Scientist: One arginine on a target helix meets three residues of the starting nanobody at once. The target is a 4Fe-4S Wbl-type domain-containing protein from Desulfobacterales.

Target sequence: MTDRKGARPFCFGKLECVFPMGSQGFRETPESCFPCIFRVECLRSAMDQVEGLTVREETVDRAYSCGVIGFWARWSKKKSLRQEMEKRHREKKSKS

Starting nanobody: EVQLVESGGGLVQAGGSLRLSCVASGITDDYYLEAWYRQPPGNERDWVATILDDLTAYADSVKGRFTVSRDNAKNTLYLQMNSLEPEDTATYYCWDYLYGIWGQGTLVTVSS

Predicted starting complex, target first:
Amino acid sequence: MTDRKGARPFCFGKLECVFPMGSQGFRETPESCFPCIFRVECLRSAMDQVEGLTVREETVDRAYSCGVIGFWARWSKKKSLRQEMEKRHREKKSKS
Amino acid sequence: EVQLVESGGGLVQAGGSLRLSCVASGITDDYYLEAWYRQPPGNERDWVATILDDLTAYADSVKGRFTVSRDNAKNTLYLQMNSLEPEDTATYYCWDYLYGIWGQGTLVTVSS
Repeated sequence: MTDRKGARPFCFGKLECVFPMGSQGFRETPESCFPCIFRVECLRSAMDQVEGLTVREETVDRAYSCGVIGFWARWSKKKSLRQEMEKRHREKKSKS
Repeated sequence: EVQLVESGGGLVQAGGSLRLSCVASGITDDYYLEAWYRQPPGNERDWVATILDDLTAYADSVKGRFTVSRDNAKNTLYLQMNSLEPEDTATYYCWDYLYGIWGQGTLVTVSS
């Protein structure tokens, strides 16, 4: 887990470590993360990266499969998210 | 300090409806990522539904019966529960992922 004040664990900010897919088909906070002193900053870091847009896309798909939104709303939301992902990938490459 | 307070639980007959509320204070984020969980007697907490801004997701056991929503002006998360079944009996908790906090819970009992 954490090994020292100020030191971040190896799992910090990694979406698949701190917000993995749960058994019911949506992402959940693992039980091991609840006592972690970095859990809030860690999840915020993961969600603020391009991988966080993937979570939003998954949520759109889940809303569609649950009948909350229709085909066209799903398509529109996913298009917007994919455009944002491509924008972030271009910006990341140009700054590296 | 951010706090979550659940309310609206009670005793209801199978087939009935309840609406739960979760009032948040001190939240100032640009977007909201919150969930309802429930803990049946003698069991661990199970995920029920998540809201990410205007997007929602539901556990298979509740889809079509439960609706999660948020009134951002009131900082209040809602769970509308319809067609309740005895298996829905649990203490219901709201959870805010971005602040990492739980509410204290509200008990829902569904009698057959």

Colleague: That is Arg62, numbering each chain sequentially rather than by an antibody scheme. It touches binder Ala57, hydrogen-bonds to the Tyr58 backbone and forms a salt bridge with Asp60. Every structure and binding effect here is computed, not measured.

Scientist: The starting design is our template. What comes of Leu55Val and Tyr58Met in CDR2, with Gly100Met in CDR3?

Colleague: Predicted affinity increases greatly, making this the template. Gly100 offered a backbone hydrogen bond to target Arg39; methionine instead lies against Thr29, Cys33, Phe34 and Arg39. Val55 keeps target Thr59, Val60 and Lys77 but drops Arg56, while Met58 keeps Arg62 and Cys66 but drops Val68. The added CDR3 packing plausibly helps, though no swap is isolated.

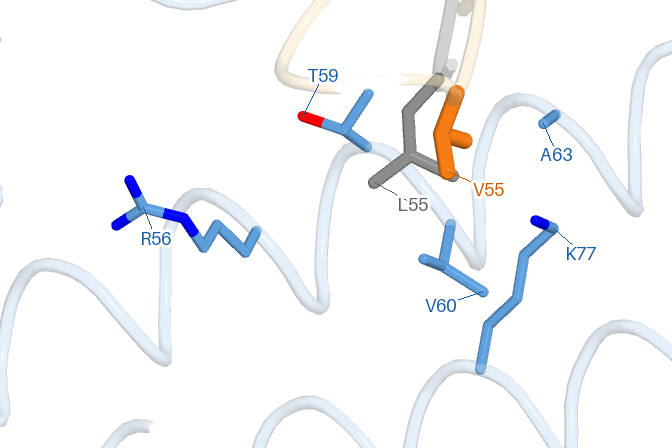
Leu55Val near target Thr59, Val60 and Lys77, with the old side chain gray, the new orange and target residues blue. Dashes in these pictures mark polar contacts in a single prediction; the discussion ignores those that don't recur across predictions.

Scientist: And Leu33Glu in CDR1 with Leu98Gly in CDR3?

Colleague: Predicted binding is greatly reduced, with no reliable pose. Leu33 covered target Phe19 and Met47, and Leu98 covered Leu43 and Arg44. Charging one leucine and deleting the other's side chain probably strips away nonpolar packing.

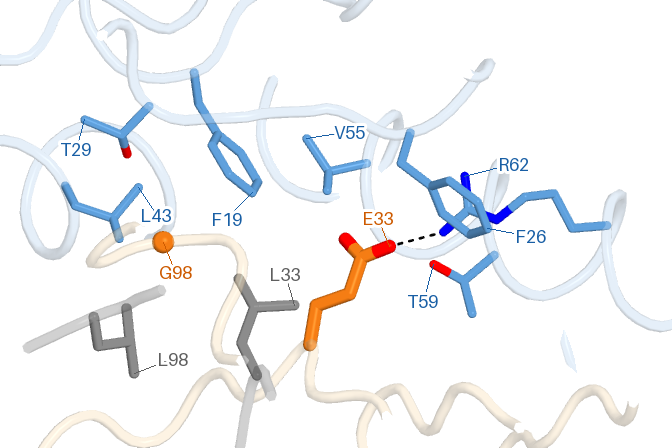
Leu33Glu and Leu98Gly, with target Phe19, Phe26 and Leu43.

Scientist: What about Val55Met with Leu98Glu?

Colleague: Predicted affinity is lower. Glu98 keeps the leucine's contacts and adds a salt bridge to target Arg44, but Met55 trades target Thr59 and Lys77 for Ile69. A new charge pair guarantees nothing, perhaps because burying it costs hydration.

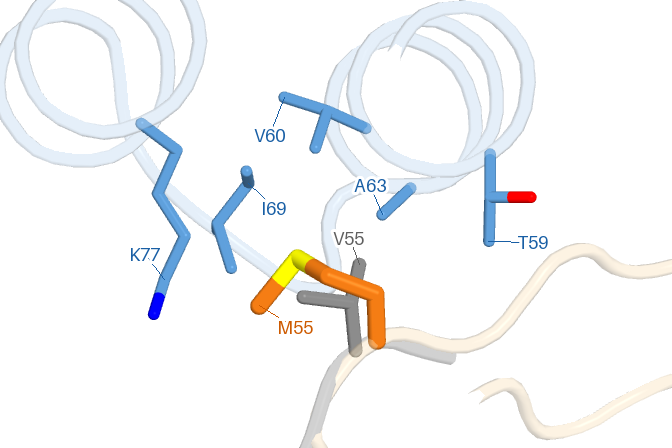
Val55Met among target Thr59, Val60, Ile69 and Lys77.

Scientist: Suppose the step is Leu52Phe in CDR2 and Tyr99Met in CDR3.

Colleague: It is predicted to be strongly deleterious, and the complex becomes uncertain. Leu52 sat among target Met47, Val55, Arg56 and Thr59, where a rigid ring may not fit. Tyr99, which touched target Val40, could also contribute.

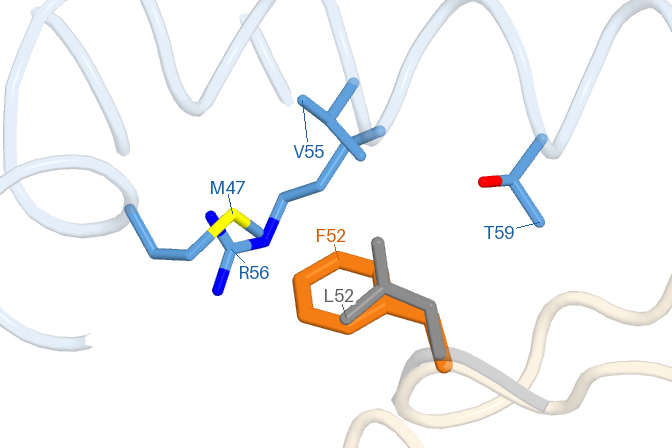
Leu52Phe laid onto the template's pose, by target Met47, Val55, Arg56 and Thr59.

Scientist: How do Tyr97Phe and Leu98Met fare in CDR3?

Colleague: They are predicted to be beneficial, and both enter the template. Tyr97 touched only target Phe19; phenylalanine also reaches Glu28, Thr29 and Leu43. Met98 adds target Met47 to the leucine's contacts, and framework Tyr37 gains a hydrogen bond to target Glu28. Broader packing may explain the pair's gain.

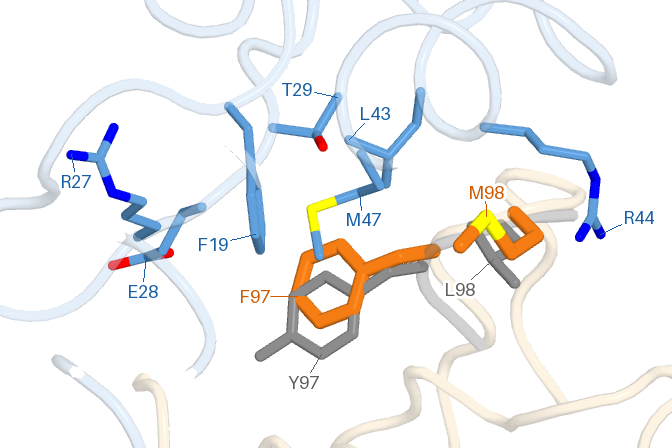
Tyr97Phe and Leu98Met, with target Phe19, Thr29, Leu43, Arg44 and Met47.

Scientist: What happens with Leu52Tyr and Val55Phe?

Colleague: Predicted affinity decreases sharply, and no dependable pose emerges. Both aliphatic side chains rested on the target helix carrying Arg56 and Val60. Two aromatic rings probably crowd that surface.

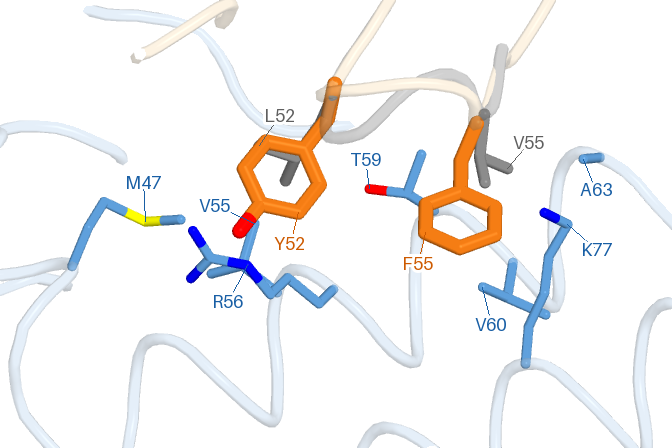
Leu52Tyr and Val55Phe laid onto the template's pose, near target Arg56, Thr59 and Val60.

Scientist: And Trp95Leu alone, at the base of CDR3?

Colleague: Predicted binding is improved, so the template takes it. Leucine meets target Phe34 just as tryptophan did. Met98 gains a backbone hydrogen bond to target Arg44 and Met100 reaches Leu43, though some other packing is lost. The smaller side chain may let CDR3 settle differently.

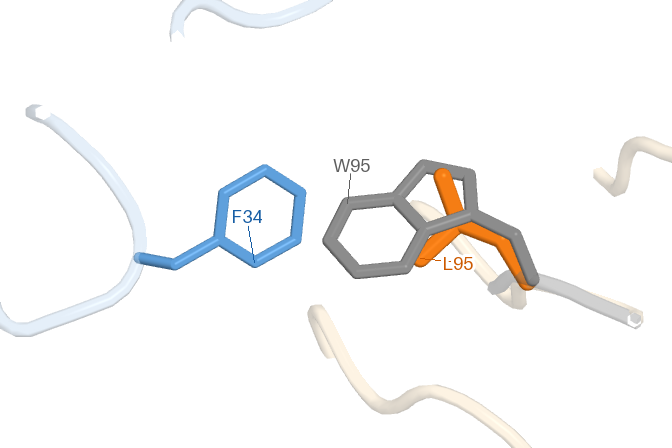
Trp95Leu beside target Phe34.

Scientist: What does Ala57Lys do in CDR2?

Colleague: Predicted affinity is much lower. Alanine nestled against target Phe26 and Arg62; lysine only grazes Val68, Ile69 and Gly70. The pose shifts, and binder Tyr37 loses target Glu28. A long, positive side chain seems ill suited beside that arginine.

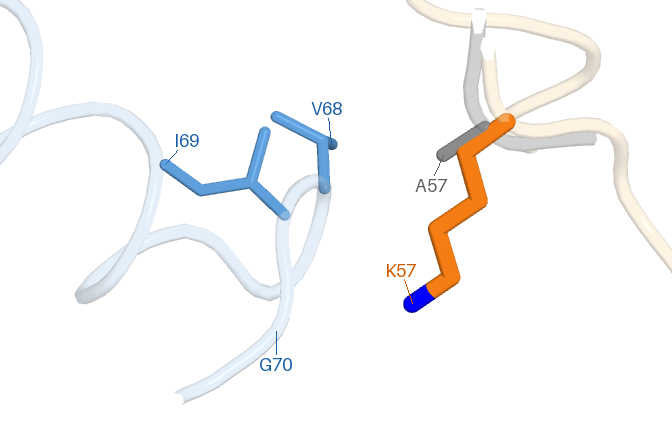
Ala57Lys near target Val68, Ile69 and Gly70, with the old binder laid onto the new pose.

Scientist: And Ala57Trp?

Colleague: Predicted binding is severely reduced, leaving no trustworthy pose. The space by target Phe26 and Arg62 probably accepts a methyl group but not an indole.

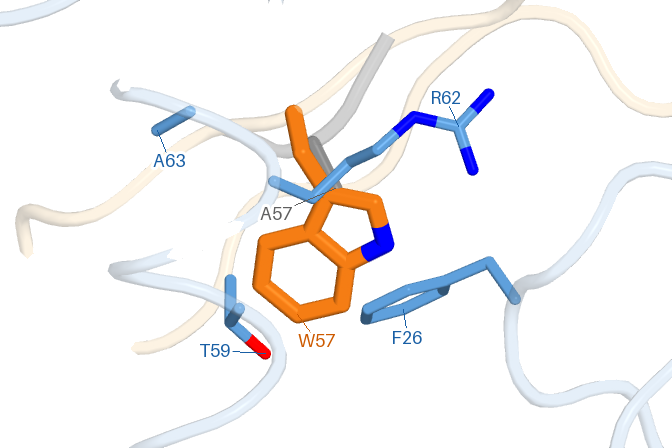
Ala57Trp laid onto the template's pose, by target Phe26, Thr59, Arg62 and Ala63.

Scientist: How about Leu52Ile with Met58Phe?

Colleague: Predicted affinity decreases substantially. Position 52 moves from target Arg56 to Thr59, and position 58 from target Cys66 to Val68. Binder Trp47 and Met98 lose backbone hydrogen bonds to target Gln24 and Arg44, although Tyr99 gains one to Arg39. Either change of shape might unsettle the fit.

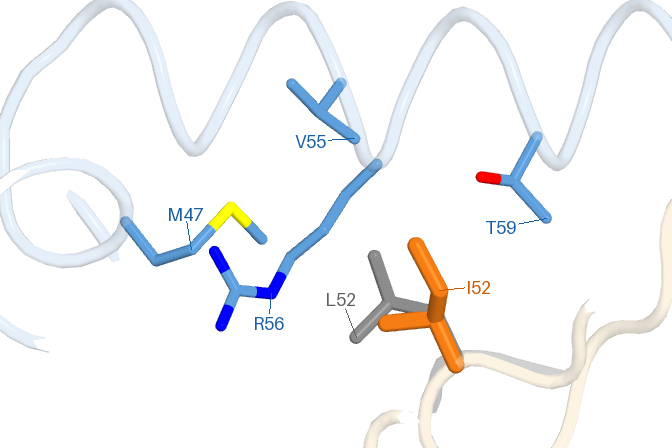
Leu52Ile with target Met47, Val55, Arg56 and Thr59.

Scientist: What follows from Ala57Gly?

Colleague: That swap is predicted to be highly deleterious. Glycine loses the packing on target Phe26 and merely brushes Thr59, Arg62 and Ala63. With larger and smaller residues both disfavored, alanine's methyl appears to fill a tight space.

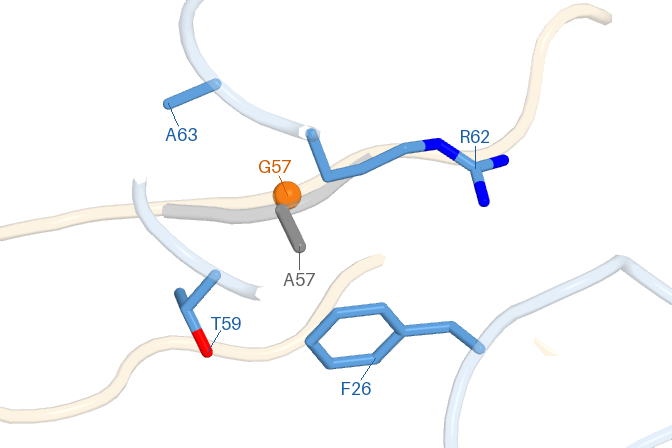
Ala57Gly near target Phe26, Thr59, Arg62 and Ala63.

Scientist: Consider Asp54Asn in CDR2 with Tyr99Phe.

Colleague: Predicted binding is essentially unchanged, so the template stays. Asn54 gives up the salt bridge to target Lys77, suggesting that it matters little. Phe99, like the tyrosine, only skims target Val40 and Arg44.

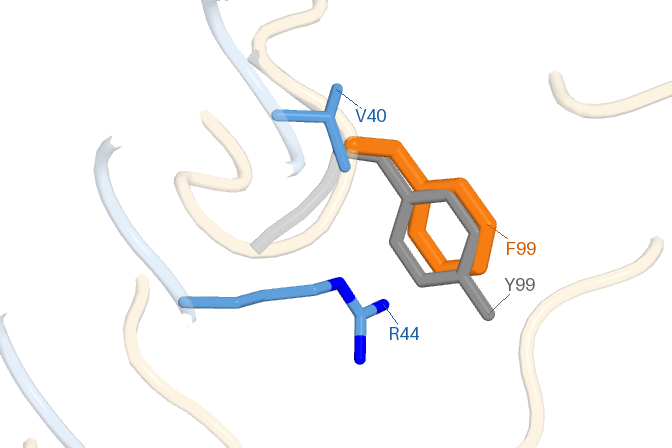
Tyr99Phe near target Val40 and Arg44.

Scientist: And Ala59Val in CDR2 with Phe97Tyr?

Colleague: The pair is predicted to be neutral and is not kept. Val59 sits closer to target Gln24, while binder Trp47 loses its hydrogen bond there. Tyr97 retains target Phe19, Thr29 and Leu43, so either ring seems acceptable, which cautions against crediting the earlier gain to phenylalanine alone.

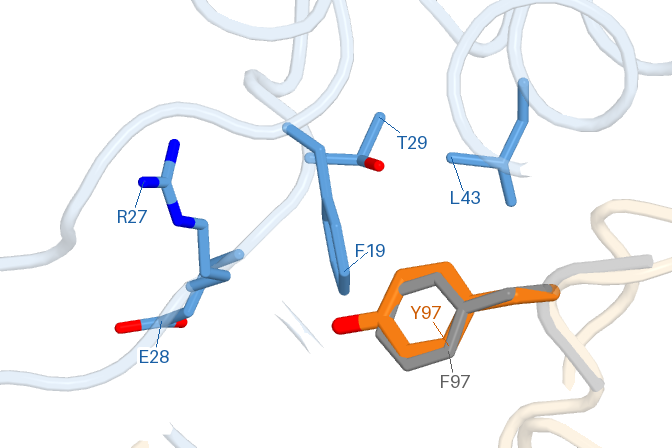
Phe97Tyr with target Phe19, Thr29 and Leu43.

Scientist: What of Thr56Ile in CDR2 and Met100Gly?

Colleague: Predicted affinity decreases. Position 56 stays peripheral, but Met100 spanned target Thr29, Phe34, Arg39, Val40 and Leu43, and glycine hardly reaches any of them. Binder Tyr37 also loses target Glu28. Emptying that patch is the likelier cause.

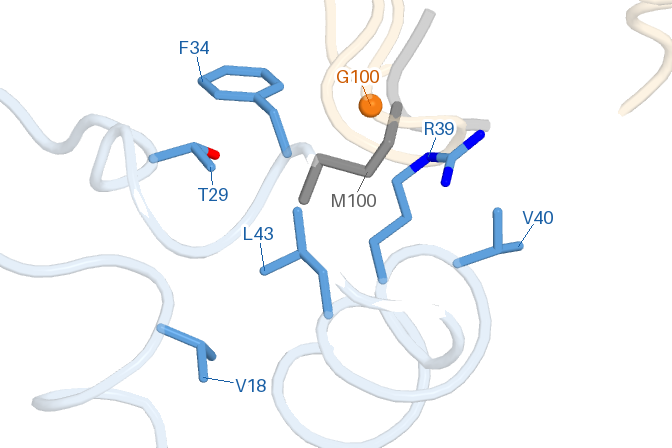
Met100Gly among target Thr29, Phe34, Arg39, Val40 and Leu43.

Scientist: Take Met58Arg, Ala59Gly and Phe97Leu together.

Colleague: Predicted binding is reduced. Arg58 keeps the methionine's contacts and adds a hydrogen bond to the target Cys66 backbone, while position 59 remains marginal. Leu97 loses target Thr29. The missing ring or a more flexible backbone could be responsible; the contacts don't settle it.

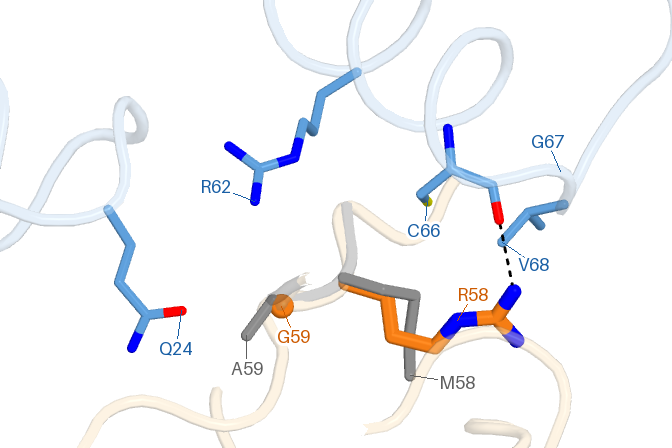
Met58Arg and Ala59Gly near target Gln24, Arg62 and Cys66.

Scientist: What about Asp54His, Val55Ala and Ala59Asp?

Colleague: Predicted affinity is far lower. The binder adopts another pose, where none of the three holds a lasting contact. Since Asp54 seemed dispensable, I suspect the loss of valine's packing on target Thr59, Val60 and Lys77, or the new charge at 59.

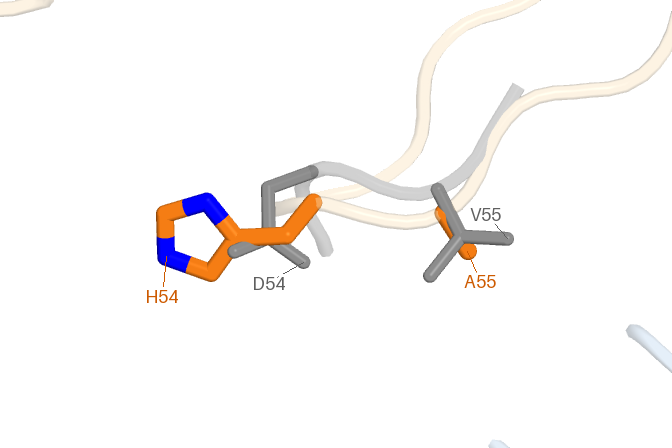
Val55Ala and Asp54His, with the old binder laid onto the new pose and no target residue close enough to draw.

Scientist: And Tyr31His in CDR1, with Thr50Ser and Asp53Ser in CDR2?

Colleague: Predicted binding is drastically reduced, and the binder cannot be placed reliably. Tyr31 was peripheral, but Thr50 leaned on target Phe26 and Asp53 paired with target Arg56. Serine lacks both threonine's methyl and aspartate's charge, and either loss could matter.

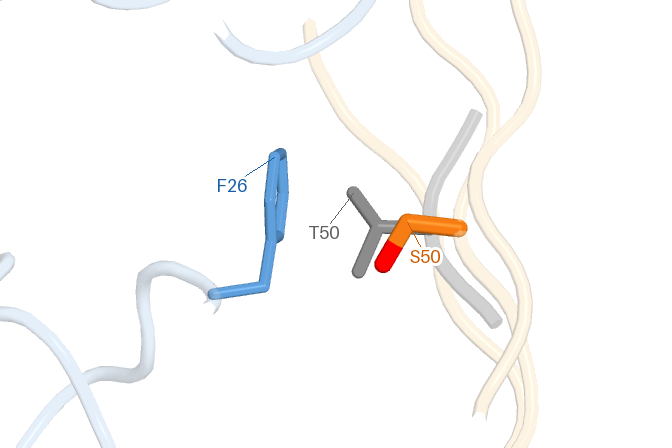
Thr50Ser laid onto the template's pose, beside target Phe26.

Scientist: How does Asp29Glu in CDR1 fare with Tyr99Ser?

Colleague: Predicted affinity is about the same, and the template stands. Glu29 preserves the salt bridge to target Arg44. Ser99 stays on the fringe by target Arg39 and Val40, so the ring there appears unnecessary.

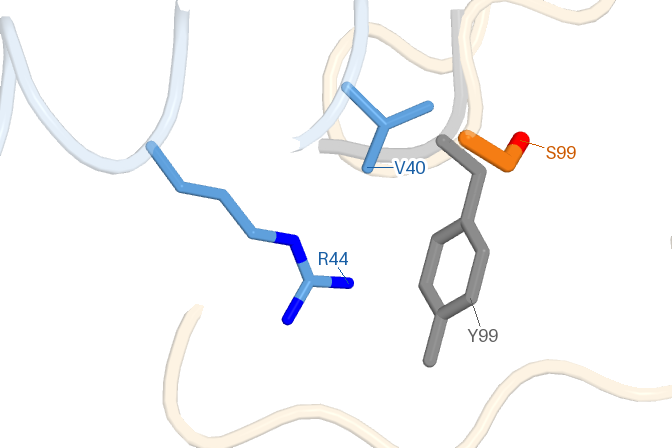
Tyr99Ser near target Val40 and Arg44.

Scientist: Which design comes out best overall?

Colleague: The one carrying Leu55Val, Tyr58Met, Trp95Leu, Tyr97Phe, Leu98Met and Gly100Met. Its predicted affinity is far higher than the start's, and its modelled interface is confident.

Final nanobody: EVQLVESGGGLVQAGGSLRLSCVASGITDDYYLEAWYRQPPGNERDWVATILDDVTAMADSVKGRFTVSRDNAKNTLYLQMNSLEPEDTATYYCLDFMYMIWGQGTLVTVSS

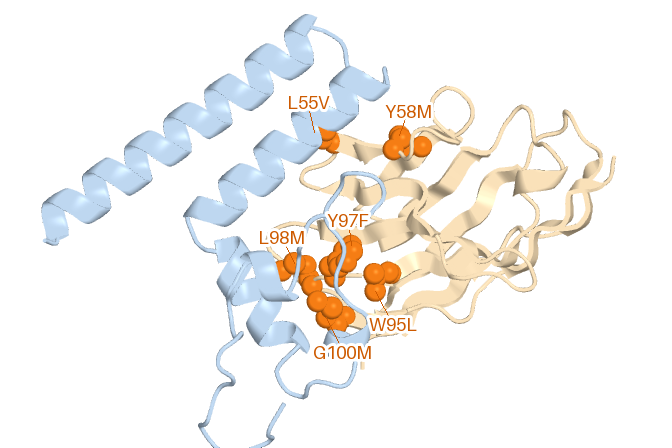
The final complex, target pale blue and binder pale orange, with side chains changed from the start as orange spheres.

Scientist: So what does this target want from a binder?

Colleague: The predictions favor nonpolar packing of the right size. In CDR3, that means leucine at 95 against target Phe34, an aromatic ring at 97 against Phe19 and Leu43, methionine at 98 by Arg44, and methionine at 100 across the Phe34 and Arg39 patch. In CDR2, the clearest preference is alanine at 57, against target Phe26 and Arg62.

Evidence from combined swaps also favors keeping binder Leu33, Thr50, Leu52, Asp53, Val55 and Met58. Position 29 takes either acid, while 54 and 99 look tolerant. The predictions argue against resizing 57, putting rings at 52 or 55, shrinking 98 or 100 to glycine, and trading nonpolar packing for charge.